Mutating a minibinder against a putative pre-16S rRNA nuclease

The target was the putative pre-16S rRNA nuclease of an Actinomycetota bacterium.

Target sequence: MSLPSGRRLAIDFGQVRSGIAISDALGMIATPLETIDTPKLLARIGELAREFDLHTIYLGLPTHLSGSEGESARLVRHFADQLVEQKIAPIFLVDERLSSKSAEQSKGMVERFGIDAVAAAHILDFALTGERNTGKRFGEAVNA

Starting design, an 86-residue minibinder: NPEDPGLPIIKVEELIDVVRSFMKKNPMSKGLRKKVKKQLRKLKKEKDVKGYAKILKQLRKLLRKYKNADQQKLFNVMKRFVRQRQ

Folding the sequences together gives this model.
Amino acid sequence: MSLPSGRRLAIDFGQVRSGIAISDALGMIATPLETIDTPKLLARIGELAREFDLHTIYLGLPTHLSGSEGESARLVRHFADQLVEQKIAPIFLVDERLSSKSAEQSKGMVERFGIDAVAAAHILDFALTGERNTGKRFGEAVNA
Amino acid sequence: NPEDPGLPIIKVEELIDVVRSFMKKNPMSKGLRKKVKKQLRKLKKEKDVKGYAKILKQLRKLLRKYKNADQQKLFNVMKRFVRQRQ
């Protein structure tokens, strides 16, 4: 059984700046949306949830190449806990090592949206591929 | 891979949204963008499966050159849209 319709978000969380990407209403194509100051991120996700029918929020989880998690991953997990409390949509963590950096796109996309938003789009594209392959949300559920 | 025999009906607005997402992510000349937008206006007005199929055939001709994963996703959505209405 395939997943229902609705937009997916992906977040490339950073301490100072974060990137947001969004899909079309069918969850097919990942597009950069914006780069935003991280203190404004939670409120911005709330705004997007009021504007769109959000099916899933994917949050990139930075890991070391050994698979261990450092302070960046802890901050992401803390943000994920805050986000899940908003009861907007299911939250899933996506291991950023799995997201390829084959970003031949795009000088124009980076100029238009910012590098963090382009990174979020890569995370989202990988997650959408995972959804199509399995029929389930991709990654690690936060509040399962 | 799971199979989904009861897939939701793709709405015209959802199909248009996929095309717009494609246009945003994939660079497109001014002339091509104008031609694609013309077909989207026709989709908004169309109500018949034969009309939809004709418009989508034209869109596929316009977008065939991209030959990337986004184009494949879009064309699969177009096929499903028409199939659900036959």

Every structure and outcome here reflects a computed prediction of the interface, and none was measured in a laboratory.

The first candidate paired V18L with S21H in the binder's first helix. V18 had rested against target D24, L26, M28 and I29, and S21 against I29. Predicted engagement of the target remained about the same, so the starting sequence stayed as the working design. L18 gave up L26, while H21 reached target I22, S23, D24 and T31, hydrogen bonding to T31. Gains and losses may have cancelled.

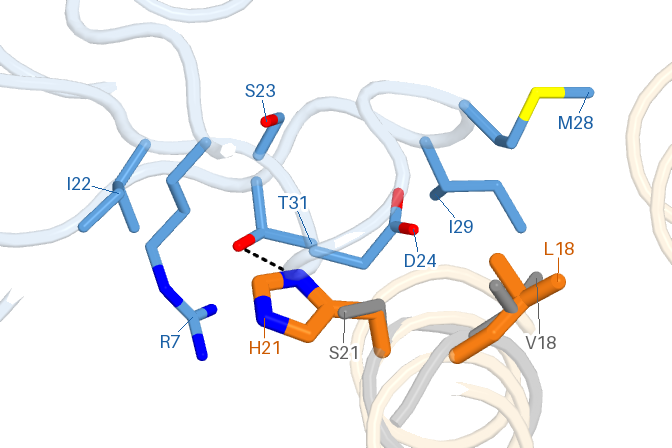
V18L and S21H near target S23, D24, M28, I29 and T31, with old side chains in gray, new ones in orange and target residues in blue. The close-ups each come from a single predicted structure, whose polar contacts are dashed; the text follows the consensus of the predictions, so the two can differ.

Next came L7I with K25F. Binder L7 had only grazed target S2, whereas K25 lay against target A30 and hydrogen bonded to its backbone. The modelled effect on binding was detrimental. I7 made no lasting contact, and F25 moved onto target T31, P32, M109 and A121. The ring probably failed to repay the lost hydrogen bond, though L7I may have contributed.

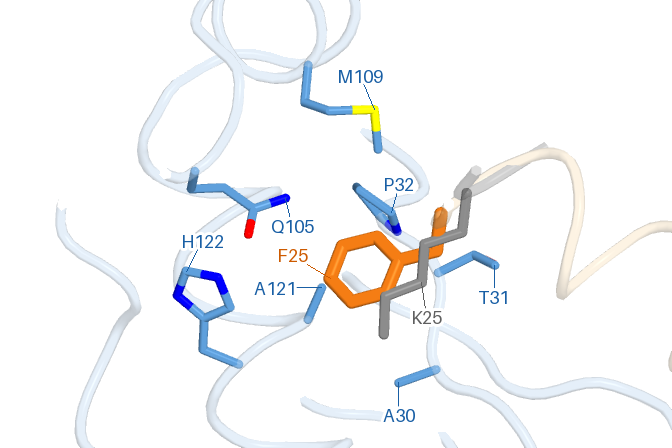
K25F among target A30, T31, P32, M109 and A121.

S21D replaced the binder serine beside target I29. The predicted interface was far poorer than the working design's, and the variant could not be placed on the target with confidence. A carboxylate would plausibly be unwelcome between hydrophobic I29 and the target's acidic D24, where histidine had been accommodated.

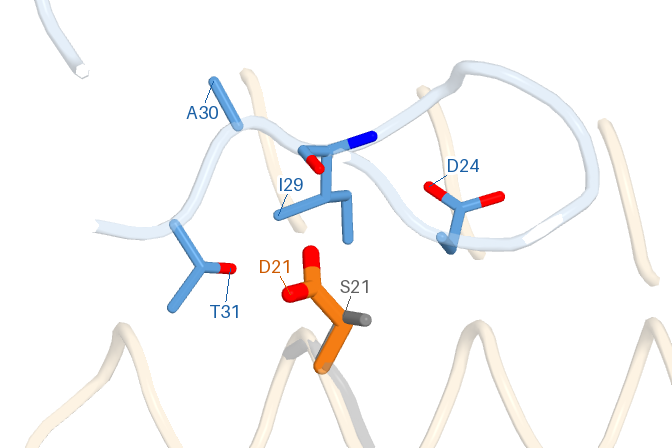
S21D overlaid on the working design's pose, near target D24, I29, A30 and T31.

E14A and F22L shortened two binder side chains, which had touched target L26 and I29 respectively. The calculations suggested much poorer binding. Both replacements kept those partners, but the binder shifted, separating its V18 from target I29 and its K25 from target A30. Either mutation could have unsettled the first helix.

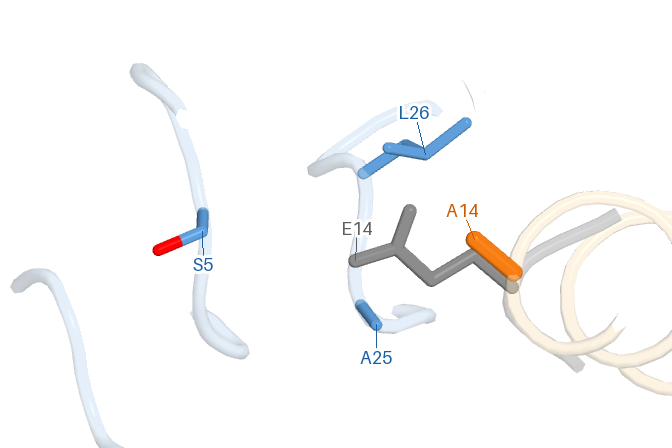
E14A beside target S5, A25 and L26.

K73D reversed a charge in the binder's fourth helix. K73 had formed a salt bridge with target D125, hydrogen bonded to the backbone of M28, and leaned on M28 and the like-charged R132. The mutation was expected to make the binder far less potent, and no reliable pose emerged. Setting an acid opposite D125 presumably turned attraction into repulsion.

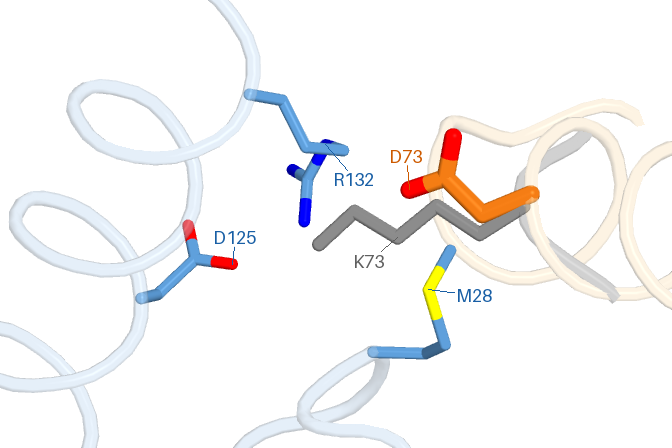
K73D overlaid on the working design's pose, near target M28, D125 and R132.

E14Q removed the charge from the binder glutamate lying against target L26. Computed engagement waned sharply. The pose shifted, and Q14 found no steady partner. Glutamine is nearly the same size, so the charge seemed to matter, although a contact with leucine does not explain why.

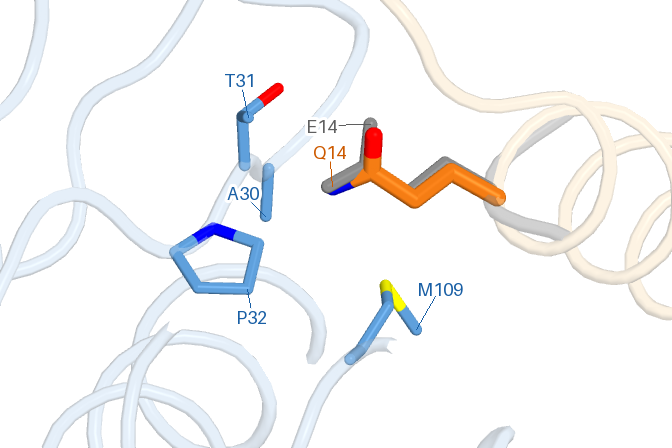
E14Q with the working design overlaid on the variant's pose, showing target A30, T31, P32 and M109.

The following candidate combined K11T and K24Q. Binder K11, in a loop, had no persistent target contact, while K24 lay on target T31 and F113. The predicted effect was favorable, and both mutations entered the working design. T11 also stayed clear of the target. Q24 kept T31, left F113 and hydrogen bonded through its backbone to R112, while binder K73 lost its hydrogen bond to M28. Removing a positive charge near R112 may have helped, but neither mutation was tested alone.

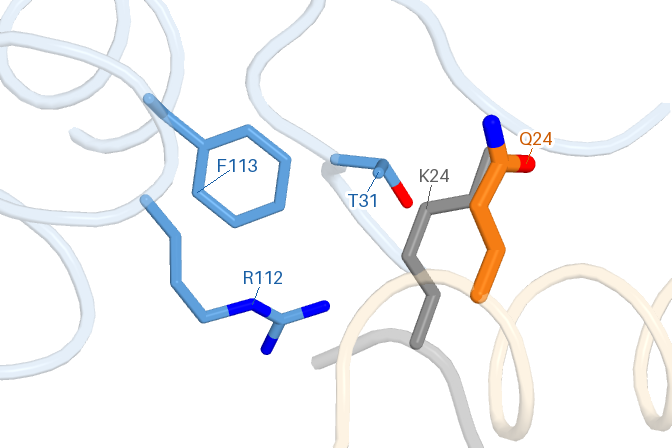
K24Q beside target T31, R112 and F113.

F22M exchanged the binder's ring against target I29 for a flexible hydrophobic chain. The modelled interface was about as good as before, and F22 was retained. M22 only brushed I29, while binder K73 recovered its hydrogen bond to M28. Close aromatic packing was apparently dispensable here.

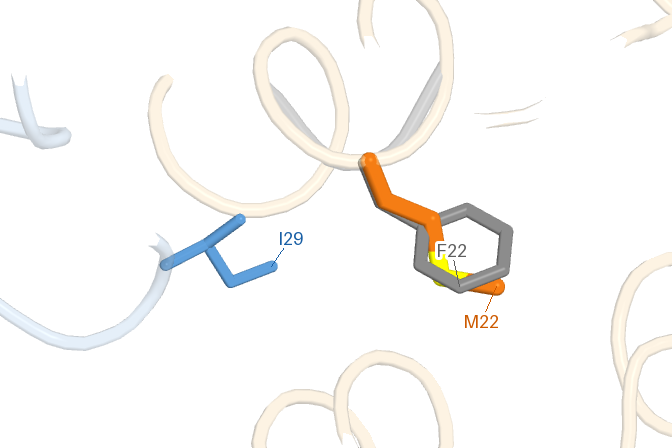
F22M next to target I29.

N26Y altered the binder loop just beyond the first helix, where the asparagine had no regular target partner. The prediction pointed to better binding, and Y26 joined T11 and Q24 in the working design. The tyrosine settled on target M109, neighboring binder P27 came against target R112, and K73 regained its hydrogen bond to M28. Methionine is a good partner for an aromatic ring, and the gain probably came from extending the interface onto this target helix, since restoring the K73 bond had brought no net gain with F22M.

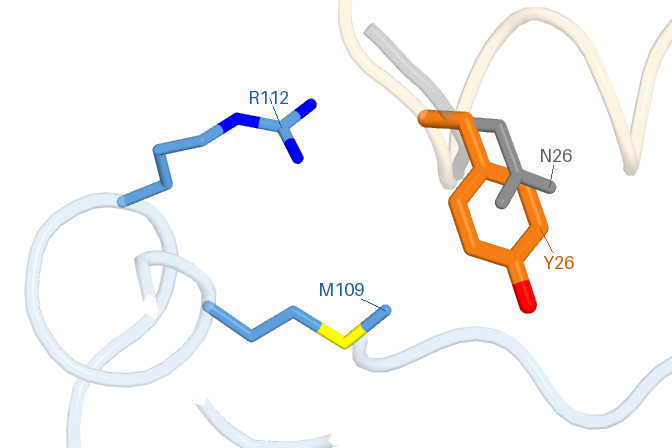
N26Y beside target M109 and R112.

Q24V was then combined with K73R. Binder Q24 had touched target T31 and bonded through its backbone to R112, while K73 held M28 and D125. The pair was predicted to leave potency about equal and was not adopted. V24 preserved both interactions, and R73 lost M28 but kept the salt bridge to D125. That charge pairing seemed to be the main job of position 73.

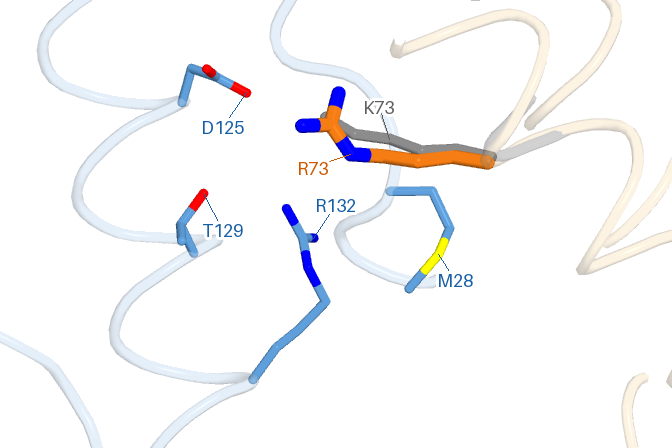
K73R near target M28, D125, T129 and R132.

P8E changed a binder loop proline that rested on target S2. Modelled engagement persisted essentially unchanged, and the proline stayed. E8 skimmed target S2, L3, P4 and S5. Such glancing contacts with a probably mobile chain end would be expected to count for little.

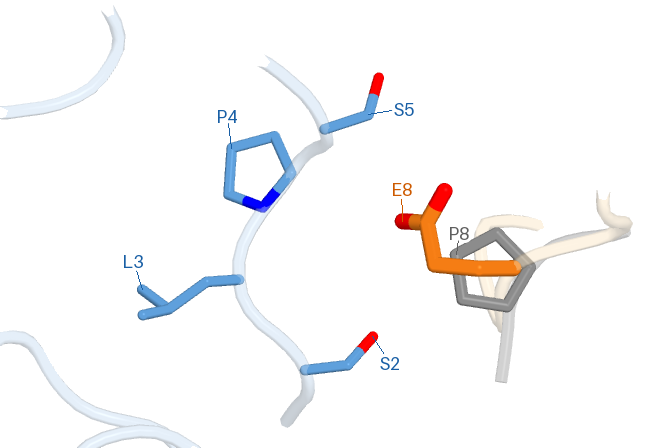
P8E alongside target S2, L3, P4 and S5.

Q24L put a hydrophobic residue in place of the binder glutamine by target T31 and R112. Its computed effect on binding was roughly neutral, so Q24 remained. Leucine lost T31 but preserved the backbone hydrogen bond to R112. As with valine, this suggested that the main chain mattered more than the particular uncharged side chain.

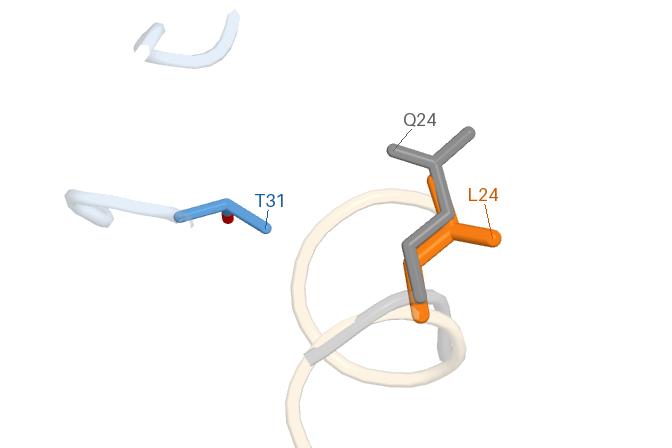
Q24L next to target T31.

S21W and K25F introduced two aromatic residues. Binder S21 still touched target I29, and K25 by now lay across target A30, T31, P32 and M109, with hydrogen bonds to the A30 backbone and from its own backbone to R112. The predicted interface was far inferior to the working design's. W21 left I29 for target I22, S23, D24 and T31, and F25 lost A30. Binder D17 and P27 also lost their packing against target D24 and R112. Tryptophan may have been too bulky, and F25 had now appeared in two weakened candidates, but their shares could not be separated.

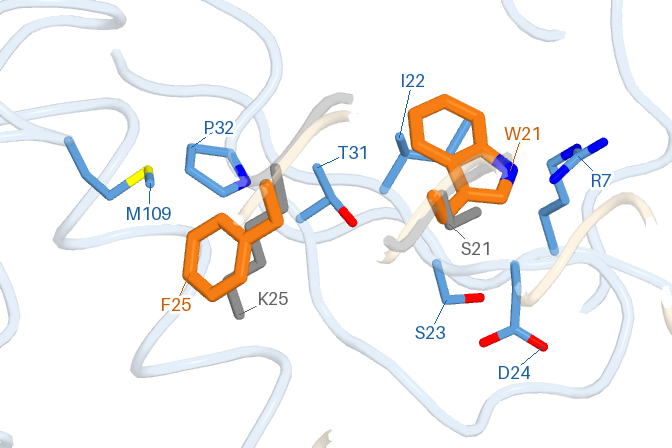
S21W and K25F among target I22, S23, D24, T31, P32 and M109.

K73R was also tried alone, replacing the binder lysine that held target M28 and D125. The calculations indicated much the same binding, and lysine was kept. Arginine again released M28 and maintained the D125 salt bridge, still close to R132. Either basic residue seemed able to serve.

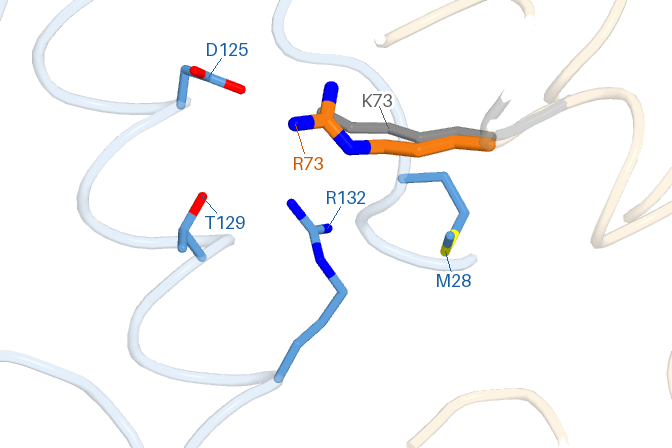
K73R on its own, with target M28, D125, T129 and R132.

V18L returned alongside K73P. In the working design, V18 touched target D24, L26 and I29, and K73 engaged M28 and D125. These mutations were expected to make the binder less potent. L18 traded L26 for M28, and P73 scarcely reached M28. Binder K25 took over D125 and touched I29 but lost its hydrogen bond to A30, while the binder's I10 and Q24 parted from target L26 and R112. Proline was the likelier cause, since it removes the charge and can disrupt a helix, and V18L had been tolerated alongside S21H.

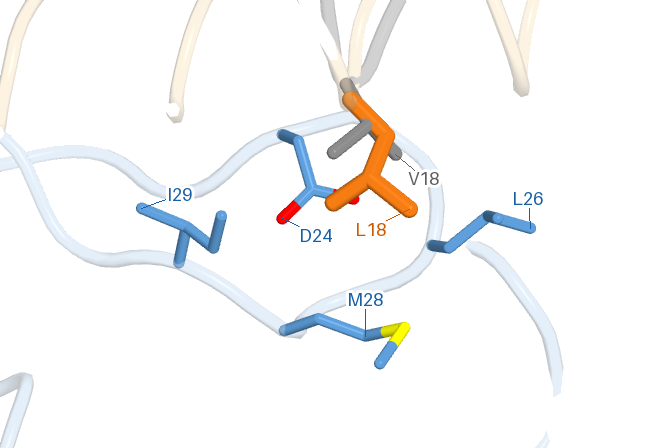
V18L among target D24, L26, M28 and I29.

F22K was paired with Q24N. Binder F22 had lain on target I29, and Q24 had contacted T31 and R112. Predicted engagement fell steeply. K22 made only a glancing contact with I29, and N24 kept just the backbone bond to R112. Similar contacts had been harmless with M22 and L24, so they do not explain the drop. A charge in the hydrophobic environment of position 22 was a plausible cause, though N24 could not be excluded.

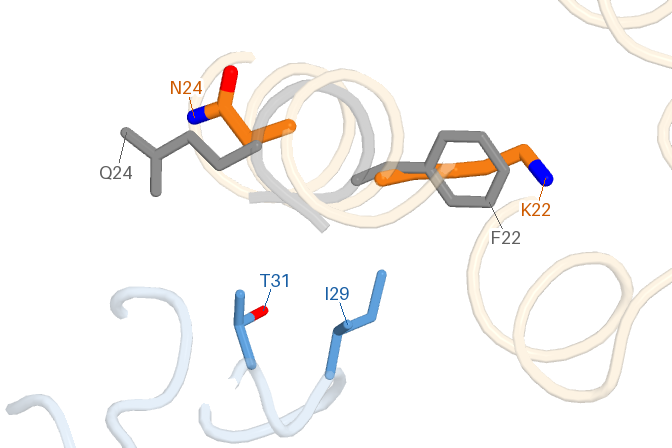
F22K and Q24N near target I29 and T31.

K73D was revisited in the current working design, where the lysine still engaged target M28 and D125. The modelled effect was strongly detrimental. This time D73 formed a salt bridge with target R132, and binder K25 picked up D125 and I29. However, binder I10, E14 and Q24 lost their respective contacts with target L26, S5 and R112. The new charge pairs apparently could not compensate for this wider disturbance.

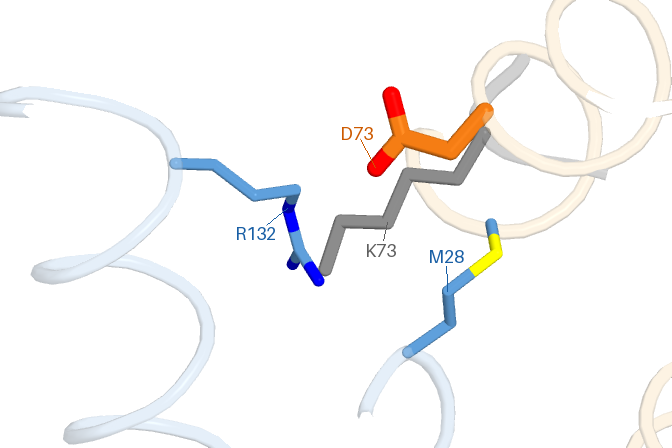
K73D with the working design overlaid on the variant's pose, showing target M28 and R132.

The best design overall carried K11T, K24Q and N26Y. It was predicted to bind better than the starting design, with a confidently modelled interface.

Final sequence: NPEDPGLPIITVEELIDVVRSFMQKYPMSKGLRKKVKKQLRKLKKEKDVKGYAKILKQLRKLLRKYKNADQQKLFNVMKRFVRQRQ

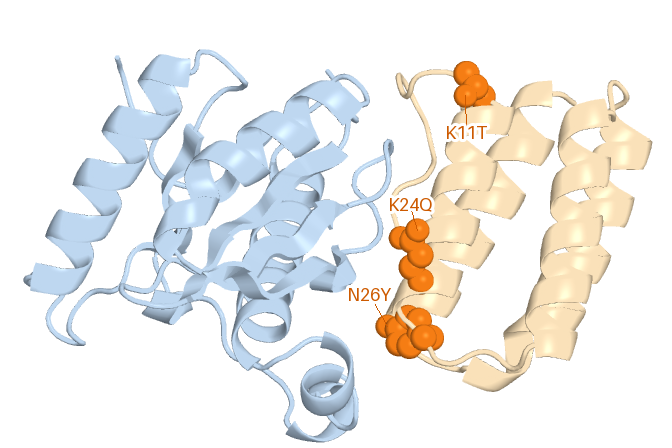
The whole final complex, with the target in pale blue, the binder in pale orange and the side chains that differ from the start as orange spheres.

Taken together, the predictions favored a binder that covered the target's L26, M28 and I29 with hydrophobic side chains, supplied here by I10, V18, F22 and V77. Around that patch they favored glutamate at binder position 14, near target S5, and lysine or arginine at 73, facing target D125. Binder D17 paired with target R7 and the A25 backbone, though it was never varied. At the end of the first helix, the preferred arrangement was an uncharged residue at 24 with its backbone bonded to target R112, lysine at 25 bonded to target A30, and tyrosine at 26 on target M109, the one gain traceable to a single mutation.

The predictions argued most clearly against aspartate at binder position 21 or 73 and glutamine at 14. Alanine at 14, tryptophan at 21, leucine or lysine at 22, asparagine at 24, phenylalanine at 25 and proline at 73 also warranted caution, although each was seen only in combination. Touching more of the target was not enough by itself, and the predictions favored extending the interface while keeping its existing charge pairs in place.